The starting design is an antibody Fv that sits against the bacterial acetyltransferase YpeA, its heavy-chain loops lying across a patch of strands and its light-chain loops meeting the neighboring target loops.

Target sequence: MEKKVDIQYRMAELTDLEEITALVRQAALEMSCRGIDQWDELYPIREDFEQDIRRGQMTVGTLAGRAAVIYTINGACDPEYEGAAWKYPDKSCCILHRLCVNPLFQNRGIARQTMEHLERENAAKGVEAIRLDVFSRNPSALKLYRNCGFEKVGTVRWRKGLFYLMEKYLTNQ

Starting design: VH: QVQLVQSGAEVKKPGASVKVSCKAFGYTFRAYEIHWVRQAPGQGLEWVGWIIINSGKTNYAQKFQGRVTMTRDTSISTAYMELSRLRSDDTAVYYCARDTDDNGAIGIWGQGTMVTVSS VL: DIQMTQSPSSVSASVGDRVTIACRASESIGNRLNWYQQRPGKAPQLLIYAADKLQSGVPSRFSGSGSGTDFTLTINSLQPEDFATYYCQQDYDQHFTFGGGTKLEIK

A model of the two together, with the target as the first chain:
Amino acid sequence: MEKKVDIQYRMAELTDLEEITALVRQAALEMSCRGIDQWDELYPIREDFEQDIRRGQMTVGTLAGRAAVIYTINGACDPEYEGAAWKYPDKSCCILHRLCVNPLFQNRGIARQTMEHLERENAAKGVEAIRLDVFSRNPSALKLYRNCGFEKVGTVRWRKGLFYLMEKYLTNQ
Amino acid sequence: QVQLVQSGAEVKKPGASVKVSCKAFGYTFRAYEIHWVRQAPGQGLEWVGWIIINSGKTNYAQKFQGRVTMTRDTSISTAYMELSRLRSDDTAVYYCARDTDDNGAIGIWGQGTMVTVSS
Amino acid sequence: DIQMTQSPSSVSASVGDRVTIACRASESIGNRLNWYQQRPGKAPQLLIYAADKLQSGVPSRFSGSGSGTDFTLTINSLQPEDFATYYCQQDYDQHFTFGGGTKLEIK
């Protein structure tokens, strides 16, 4: 039986920027140590987080006063999203970017709980589908999204290699 | 069941073209990419290129640039490889193969199509 | 293009032996190295991805190691069905390349 962690979700603010930047840099280092070179010094960088925050698009989840998880939701996607086998091409959708759990809080179910949160929140706003891309060589992220009900609907090759395009229909009762 | 079924053996003369088909079964064709790999008799594997099915974007090994064209028809879940200006050293088994679900490597292979180029 | 060099080109071994096959890339490819098995008359099959990760359904007697330019496939306790040709392949660069192959013959 999975136990819920007491995470408080809020919009990230510029005062969070230093903590968020440090969190992501540590996560990128830990991924690199496992041979997952998805993130590096070119992406994502501090400016990416600052832009997300200024646009009101980044959420931070805190645990005991510390940033435990971040993610960005918006309508922006790269051109390669066109032509995927979207099952819901005419539905309202949002794009999930830069989901990252603080390495200090790993293995506590935070990523899954955060997915449940963002799905509920966006469904309540009338969003009918969530789309994302995920690096094919990141097994933890692939497992997470598949366990959350996301389906592979396309592929794209970017600088770091093969990424899967994924989609989930949000049922709103 | 996931399966790739290729067209039958071909015999061609030097200078001709060949078009090999690869029909997909048991999965969402547009969600994946297709690689083409050849193997001359008694020789090793040689990567020819890939096509991303959803976009149609291609990438070819340098030695095949200008002679190979990879296409797909999503309405019939079929990928194609056409090789032009054939020479005797193009004699090989040509495989199509799909990326895996879990790691992006080439994992699901067709049965191969023998192409023989002889005068 | 990145050159992949395998050694040896062939090896003879007995059932139960431990066999090691080497693969060298002409430049660093990190862990972007895959291993394939091809039995006579059959299409290749993926054994190892990301240098050291076993593909689902592959027996644990197979293992991979290495990073950068030098990689190794090891078969512990060789079985009769392991008679095949083995290929390394990099997927680091935009143009993929295979090694020349290592033919494993069972004595």

All structures here are predicted, and every binding outcome is computed from their interfaces rather than measured. Numbering runs sequentially along each chain, without an antibody numbering scheme.

The site is rich in positive charge, which the binder meets with acidic side chains. Heavy-chain E33, D99 and D102 form salt bridges with target R157, K152 and R146, respectively, and light-chain D91 pairs with target R137. Heavy-chain W50 and I52 and light-chain F96 gather around target R157, while the backbone of CDR-H3 hydrogen-bonds to target Y164. Each design makes one swap in the working design, the best so far, and is compared with it.

The first design makes the light-chain swap R32A in CDR-L1. The arginine lies against target R137, despite their shared charge, and hydrogen-bonds to the backbone of target K160. Predicted binding is reduced, and the arginine stays. The variant cannot be placed reliably on the target, so its contacts are unknown. Possibly alanine gives up more in contact than it gains by relieving repulsion.

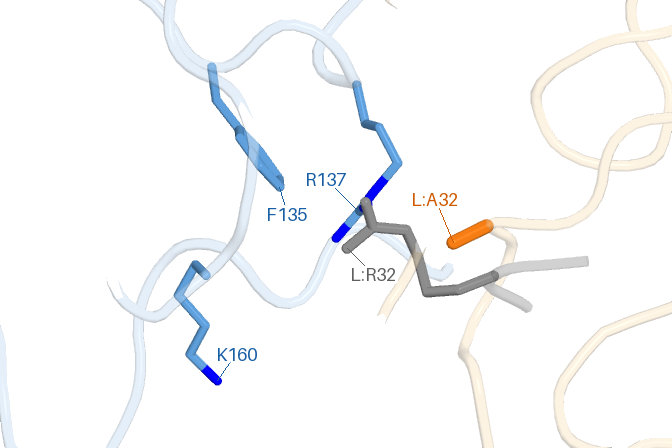
Light-chain R32A near target F135, R137 and K160, with the old side chain gray, the new one orange and target residues blue. In every panel, a dashed line is a polar contact in that particular model; the text counts only contacts that most of the models share.

Next door, light-chain N31T replaces an asparagine that hydrogen-bonds to the backbone of target G35. Predicted binding is essentially unchanged, and the swap is not carried forward. Threonine only grazes G35, which suggests that the hydrogen bond contributes little.

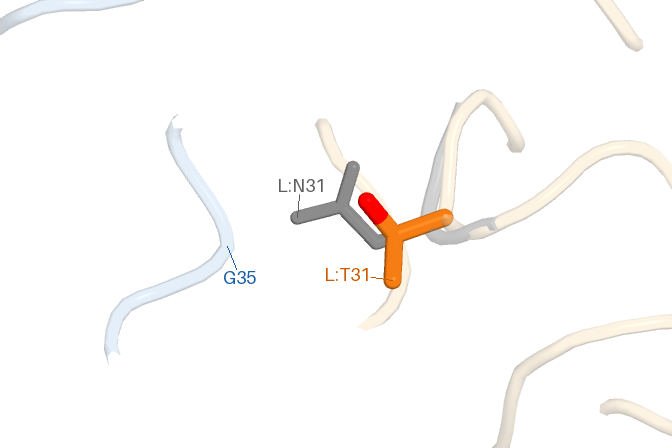
Light-chain N31T beside target G35.

Heavy-chain T100D adds an acid to CDR-H3, where the threonine's backbone hydrogen-bonds to target Y164. The modelled interaction stays about as strong, so the working design keeps threonine. Aspartate makes the same bond, and a contact made through the main chain probably depends little on which of these side chains is attached.

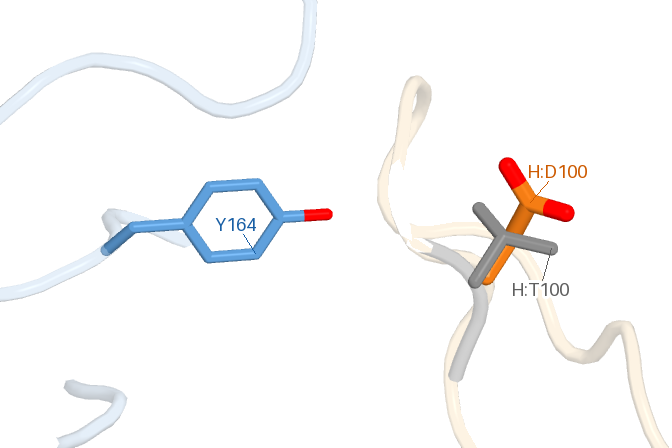
Heavy-chain T100D beside target Y164.

In CDR-L2, light-chain A50K puts a long, positive side chain in place of an alanine that just brushes target R137. Predicted affinity decreases sharply, and the swap is set aside. No dependable model of the complex emerges. Lysine could be repelled by R137, or it could simply be too large for the space.

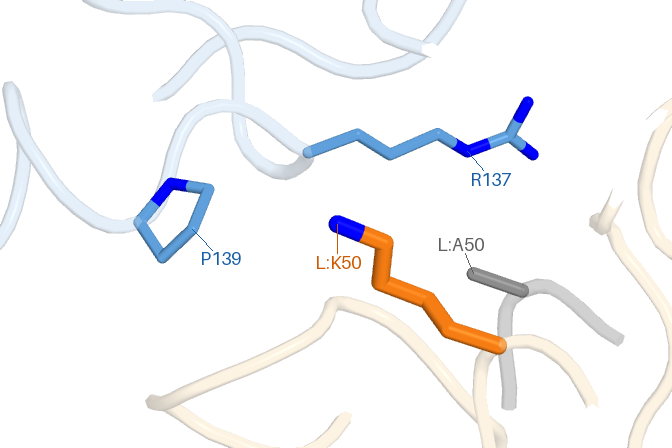
Light-chain A50K with target R137 and P139.

Heavy-chain D99P changes the CDR-H3 aspartate that forms a salt bridge with target K152 and rests against target L162. The swap is predicted to impair binding and is dropped. The variant's placement is uncertain, but proline cannot pair with lysine, and its ring restricts the backbone. The lost charge, an altered loop shape or both could be responsible.

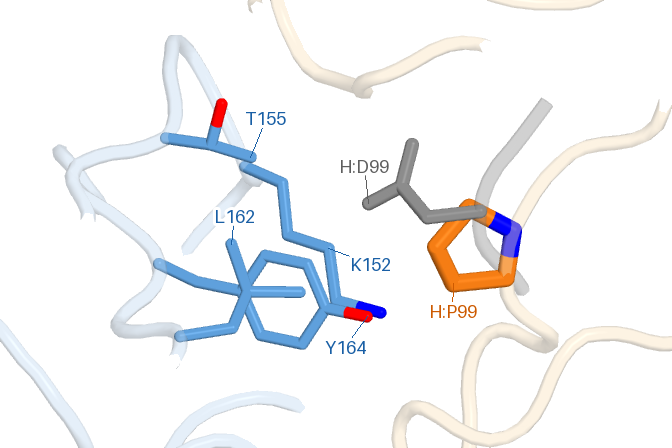
Heavy-chain D99P among target K152, T155, L162 and Y164.

Light-chain A50I returns to the alanine at the edge of target R137, this time with a branched, uncharged side chain. The modelled interaction gets much weaker, and alanine remains. Again there is no trustworthy structure to inspect. Since isoleucine and lysine both fare badly, crowding is a likelier shared explanation than charge.

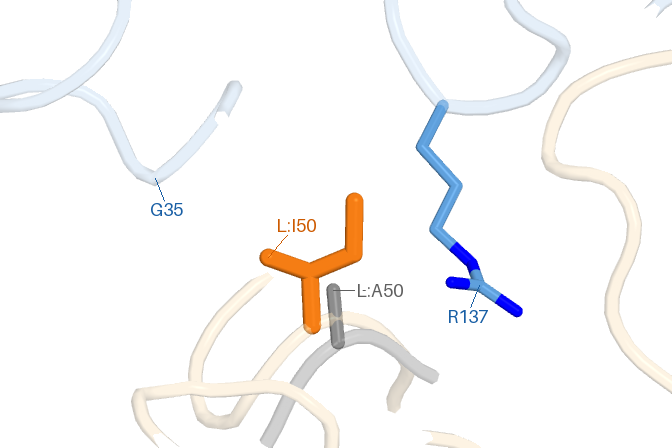
Light-chain A50I with target G35 and R137.

In CDR-H1, heavy-chain Y32S trades an aromatic ring that leans on target K152 for a small polar group. Predicted binding is improved, and this becomes the working design. Serine makes only glancing contact with target K152 and T155, but the backbone of heavy-chain A31 gains a hydrogen bond to K152. Heavy-chain R98 also comes near that lysine, an unfavorable pairing of like charges. Removing the ring may let the loop settle closer to the target strand, with a benefit that outweighs the repulsion.

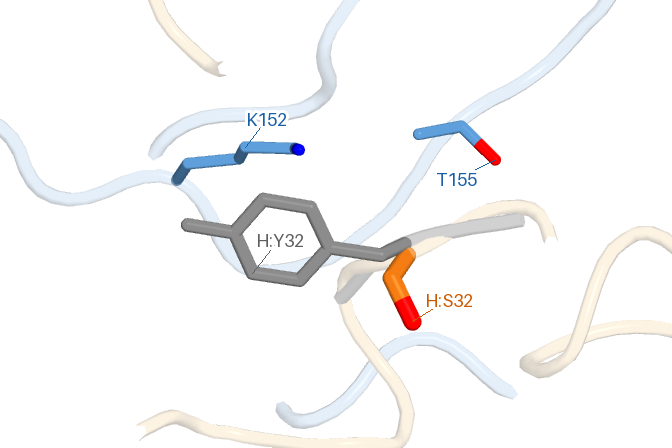
Heavy-chain Y32S beside target K152 and T155.

Light-chain N31R places a long, charged side chain where asparagine hydrogen-bonds to the backbone of target G35. Predicted affinity holds roughly steady, and asparagine is retained. Like threonine before it, arginine scarcely reaches G35. That such different residues perform alike suggests a tolerant position at the rim of the interface.

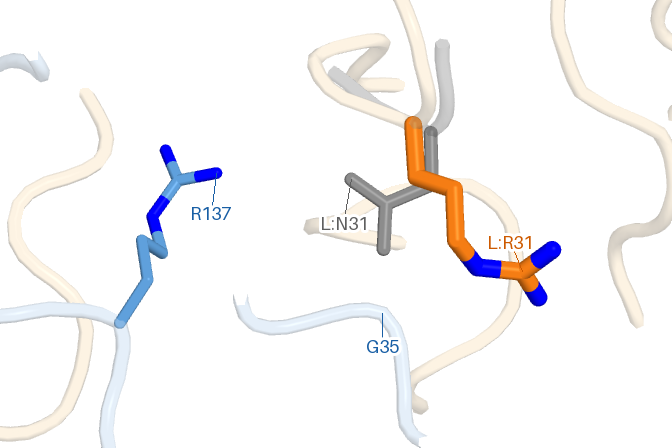
Light-chain N31R with target G35 and R137.

Heavy-chain R30I alters a CDR-H1 arginine that, in the working design, hydrogen-bonds to the backbone of target G83 and A84 and lies against A85. Predicted affinity decreases, so the swap is not kept. Isoleucine still contacts A85, but the hydrogen bonds disappear, as does the contact between heavy-chain I52 and target V156. Arginine's polar tip suits exposed backbone carbonyls and may tether this edge of the interface in a way a hydrocarbon cannot.

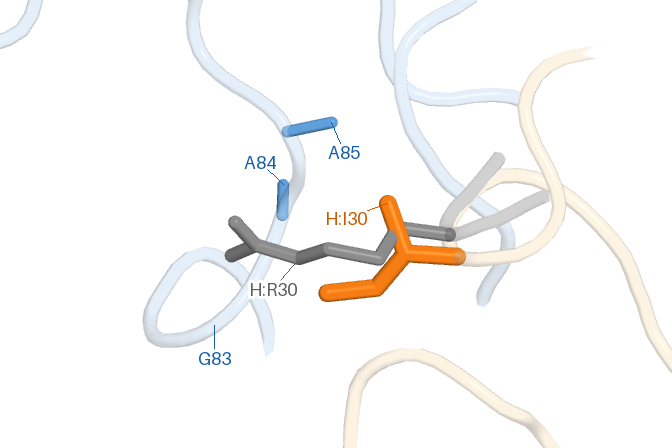
Heavy-chain R30I beside target G83, A84 and A85.

Heavy-chain R30L substitutes leucine for the same arginine, with its hold on target G83, A84 and A85. Predicted binding is greatly reduced, and arginine again stays. The complex is too uncertain to read contacts from. Leucine also lacks side-chain hydrogen-bond donors, which fits the tether idea, though nothing here explains why it costs more than isoleucine.

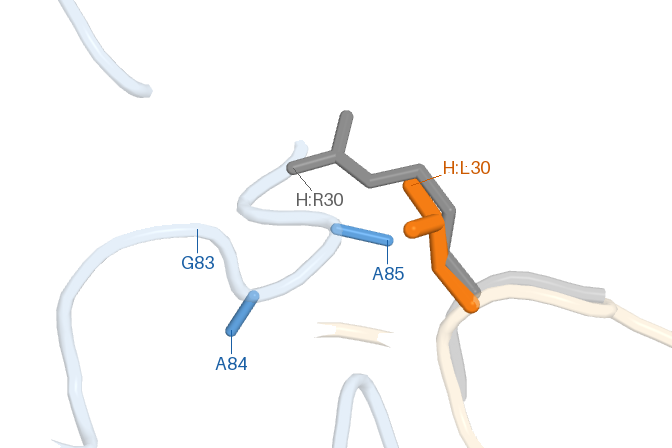
Heavy-chain R30L beside target G83, A84 and A85.

In CDR-H2, heavy-chain I52G removes a side chain that nestles against target V156 and R157. The modelled interaction gets stronger, and the swap joins heavy-chain Y32S in the working design. Glycine has no consistent contact with the target, so direct contacts do not explain the gain. Extra room or backbone freedom might help neighboring residues fit around R157.

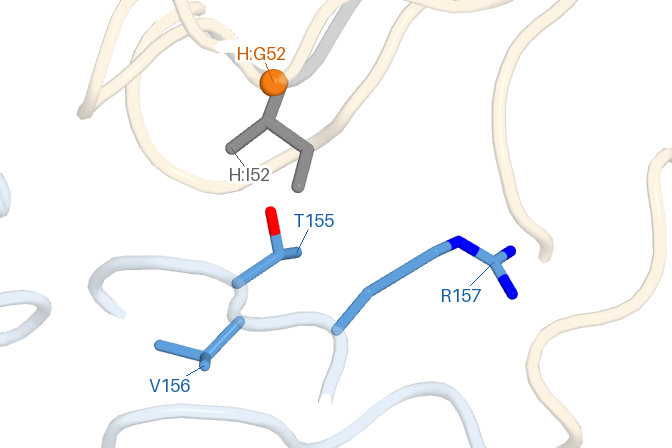
Heavy-chain I52G with target T155, V156 and R157.

Light-chain F96D, in CDR-L3, replaces a ring resting on target R157 with a short acid. Predicted affinity increases, and this swap is also carried forward. The aspartate makes no lasting contact with the target, but contacts shift elsewhere. Heavy-chain D99 leaves target L162 to lie against and hydrogen-bond with target Y164, and light-chain R32 regains close contact with target R137. Backbone hydrogen bonds from heavy-chain D101 to target Y164 and from heavy-chain N103 to target R137 are lost. The benefit may come from this resettling, or from added negative charge near a positive surface.

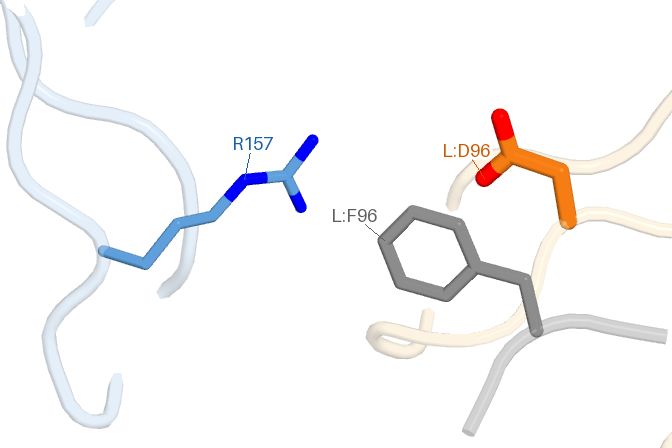
Light-chain F96D beside target R157.

In the same loop, light-chain Y92D puts an acid in place of a tyrosine that only skims target R137. The swap is predicted to impair binding severely and is discarded. Aspartate does form a salt bridge with R137. However, light-chain Q94 loses its hydrogen bonds to target R157 and the backbone of W158, while heavy-chain N54 gives up a hydrogen bond to target T155 and gains contact with A84. The tyrosine may support the loop's position, and an attractive new charge pair apparently cannot repay the disruption.

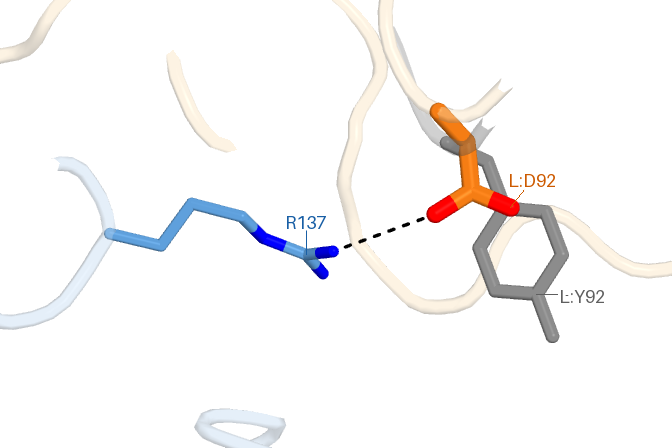
Light-chain Y92D beside target R137.

Light-chain R32T revisits the arginine that lies against the like-charged target R137. Predicted binding is about the same, and the working design keeps arginine. Threonine maintains the contact with R137 without the charge. Given the earlier alanine result, having enough side chain to reach R137 may matter more than charge, although the two swaps are made in different backgrounds.

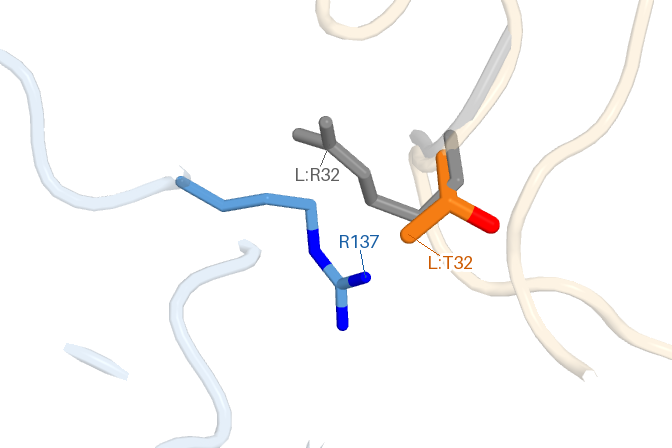
Light-chain R32T beside target R137.

Heavy-chain A31D introduces an acid where alanine fits against target K152 and V153 and hydrogen-bonds to K152 through its backbone. Predicted affinity decreases steeply, and alanine is kept. The binder is modelled in a different pose, with the aspartate lying against target R112 in a salt bridge and close to the like-charged target E2. The snug spot on the original strand probably cannot accommodate a larger, charged residue, even with a lysine nearby.

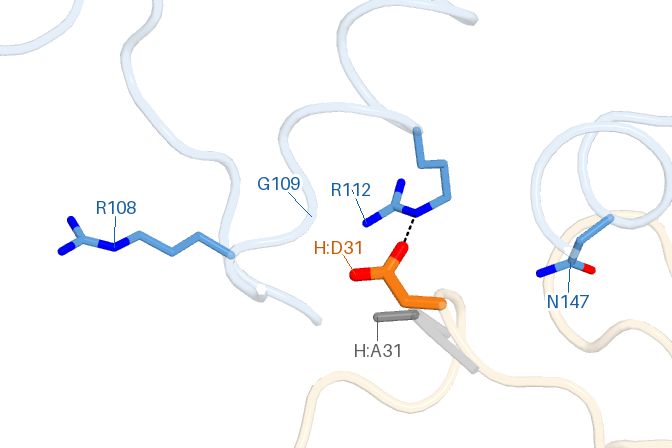
Heavy-chain A31D, with the old binder laid onto the new pose near target R108, G109, R112 and N147.

The best design in the series combines heavy-chain Y32S and I52G with light-chain F96D. Its predicted binding is greatly improved over the start, and its interface is modelled with moderate confidence.

Final design: VH: QVQLVQSGAEVKKPGASVKVSCKAFGYTFRASEIHWVRQAPGQGLEWVGWIGINSGKTNYAQKFQGRVTMTRDTSISTAYMELSRLRSDDTAVYYCARDTDDNGAIGIWGQGTMVTVSS VL: DIQMTQSPSSVSASVGDRVTIACRASESIGNRLNWYQQRPGKAPQLLIYAADKLQSGVPSRFSGSGSGTDFTLTINSLQPEDFATYYCQQDYDQHDTFGGGTKLEIK

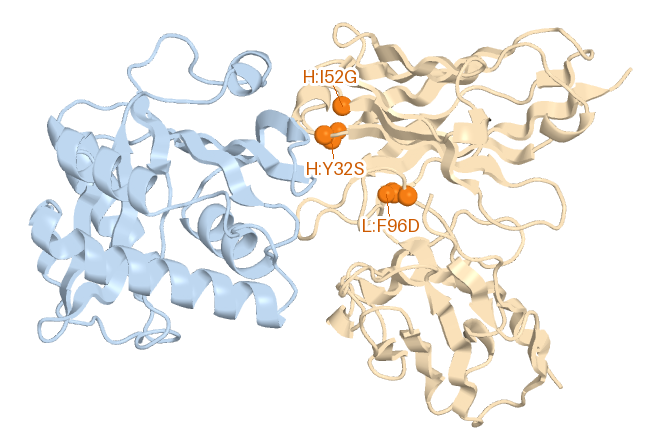
The whole final complex, with the target pale blue, the binder pale orange and side chains that differ from the start as orange spheres.

Against this face of YpeA, the predictions favor well-placed acids: heavy-chain E33 for target R157, heavy-chain D99 and D101 for target K152, and heavy-chain D102 for target R146. Heavy-chain W50 and light-chain Q94 also engage target R157, heavy-chain N54 hydrogen-bonds to target T155, and CDR-H3 holds target Y164. Among these side chains only D99 is varied, so the importance of the others is inferred from their contacts. The swaps further favor arginine at heavy-chain 30, where it can hydrogen-bond to the target backbone, and tyrosine at light-chain 92.

Around those contacts, the predictions favor small residues: alanine at heavy-chain 31 and light-chain 50, serine at heavy-chain 32, glycine at heavy-chain 52 and aspartate at light-chain 96. Light-chain 31 and heavy-chain 100 tolerate the swaps tried, and light-chain 32 accepts threonine, though alanine there reduces predicted binding. The changes to avoid, on this computed evidence, are bulk at light-chain 50, aliphatic residues at heavy-chain 30, proline at heavy-chain 99, and aspartate at heavy-chain 31 or light-chain 92, however inviting the nearby positive charge looks.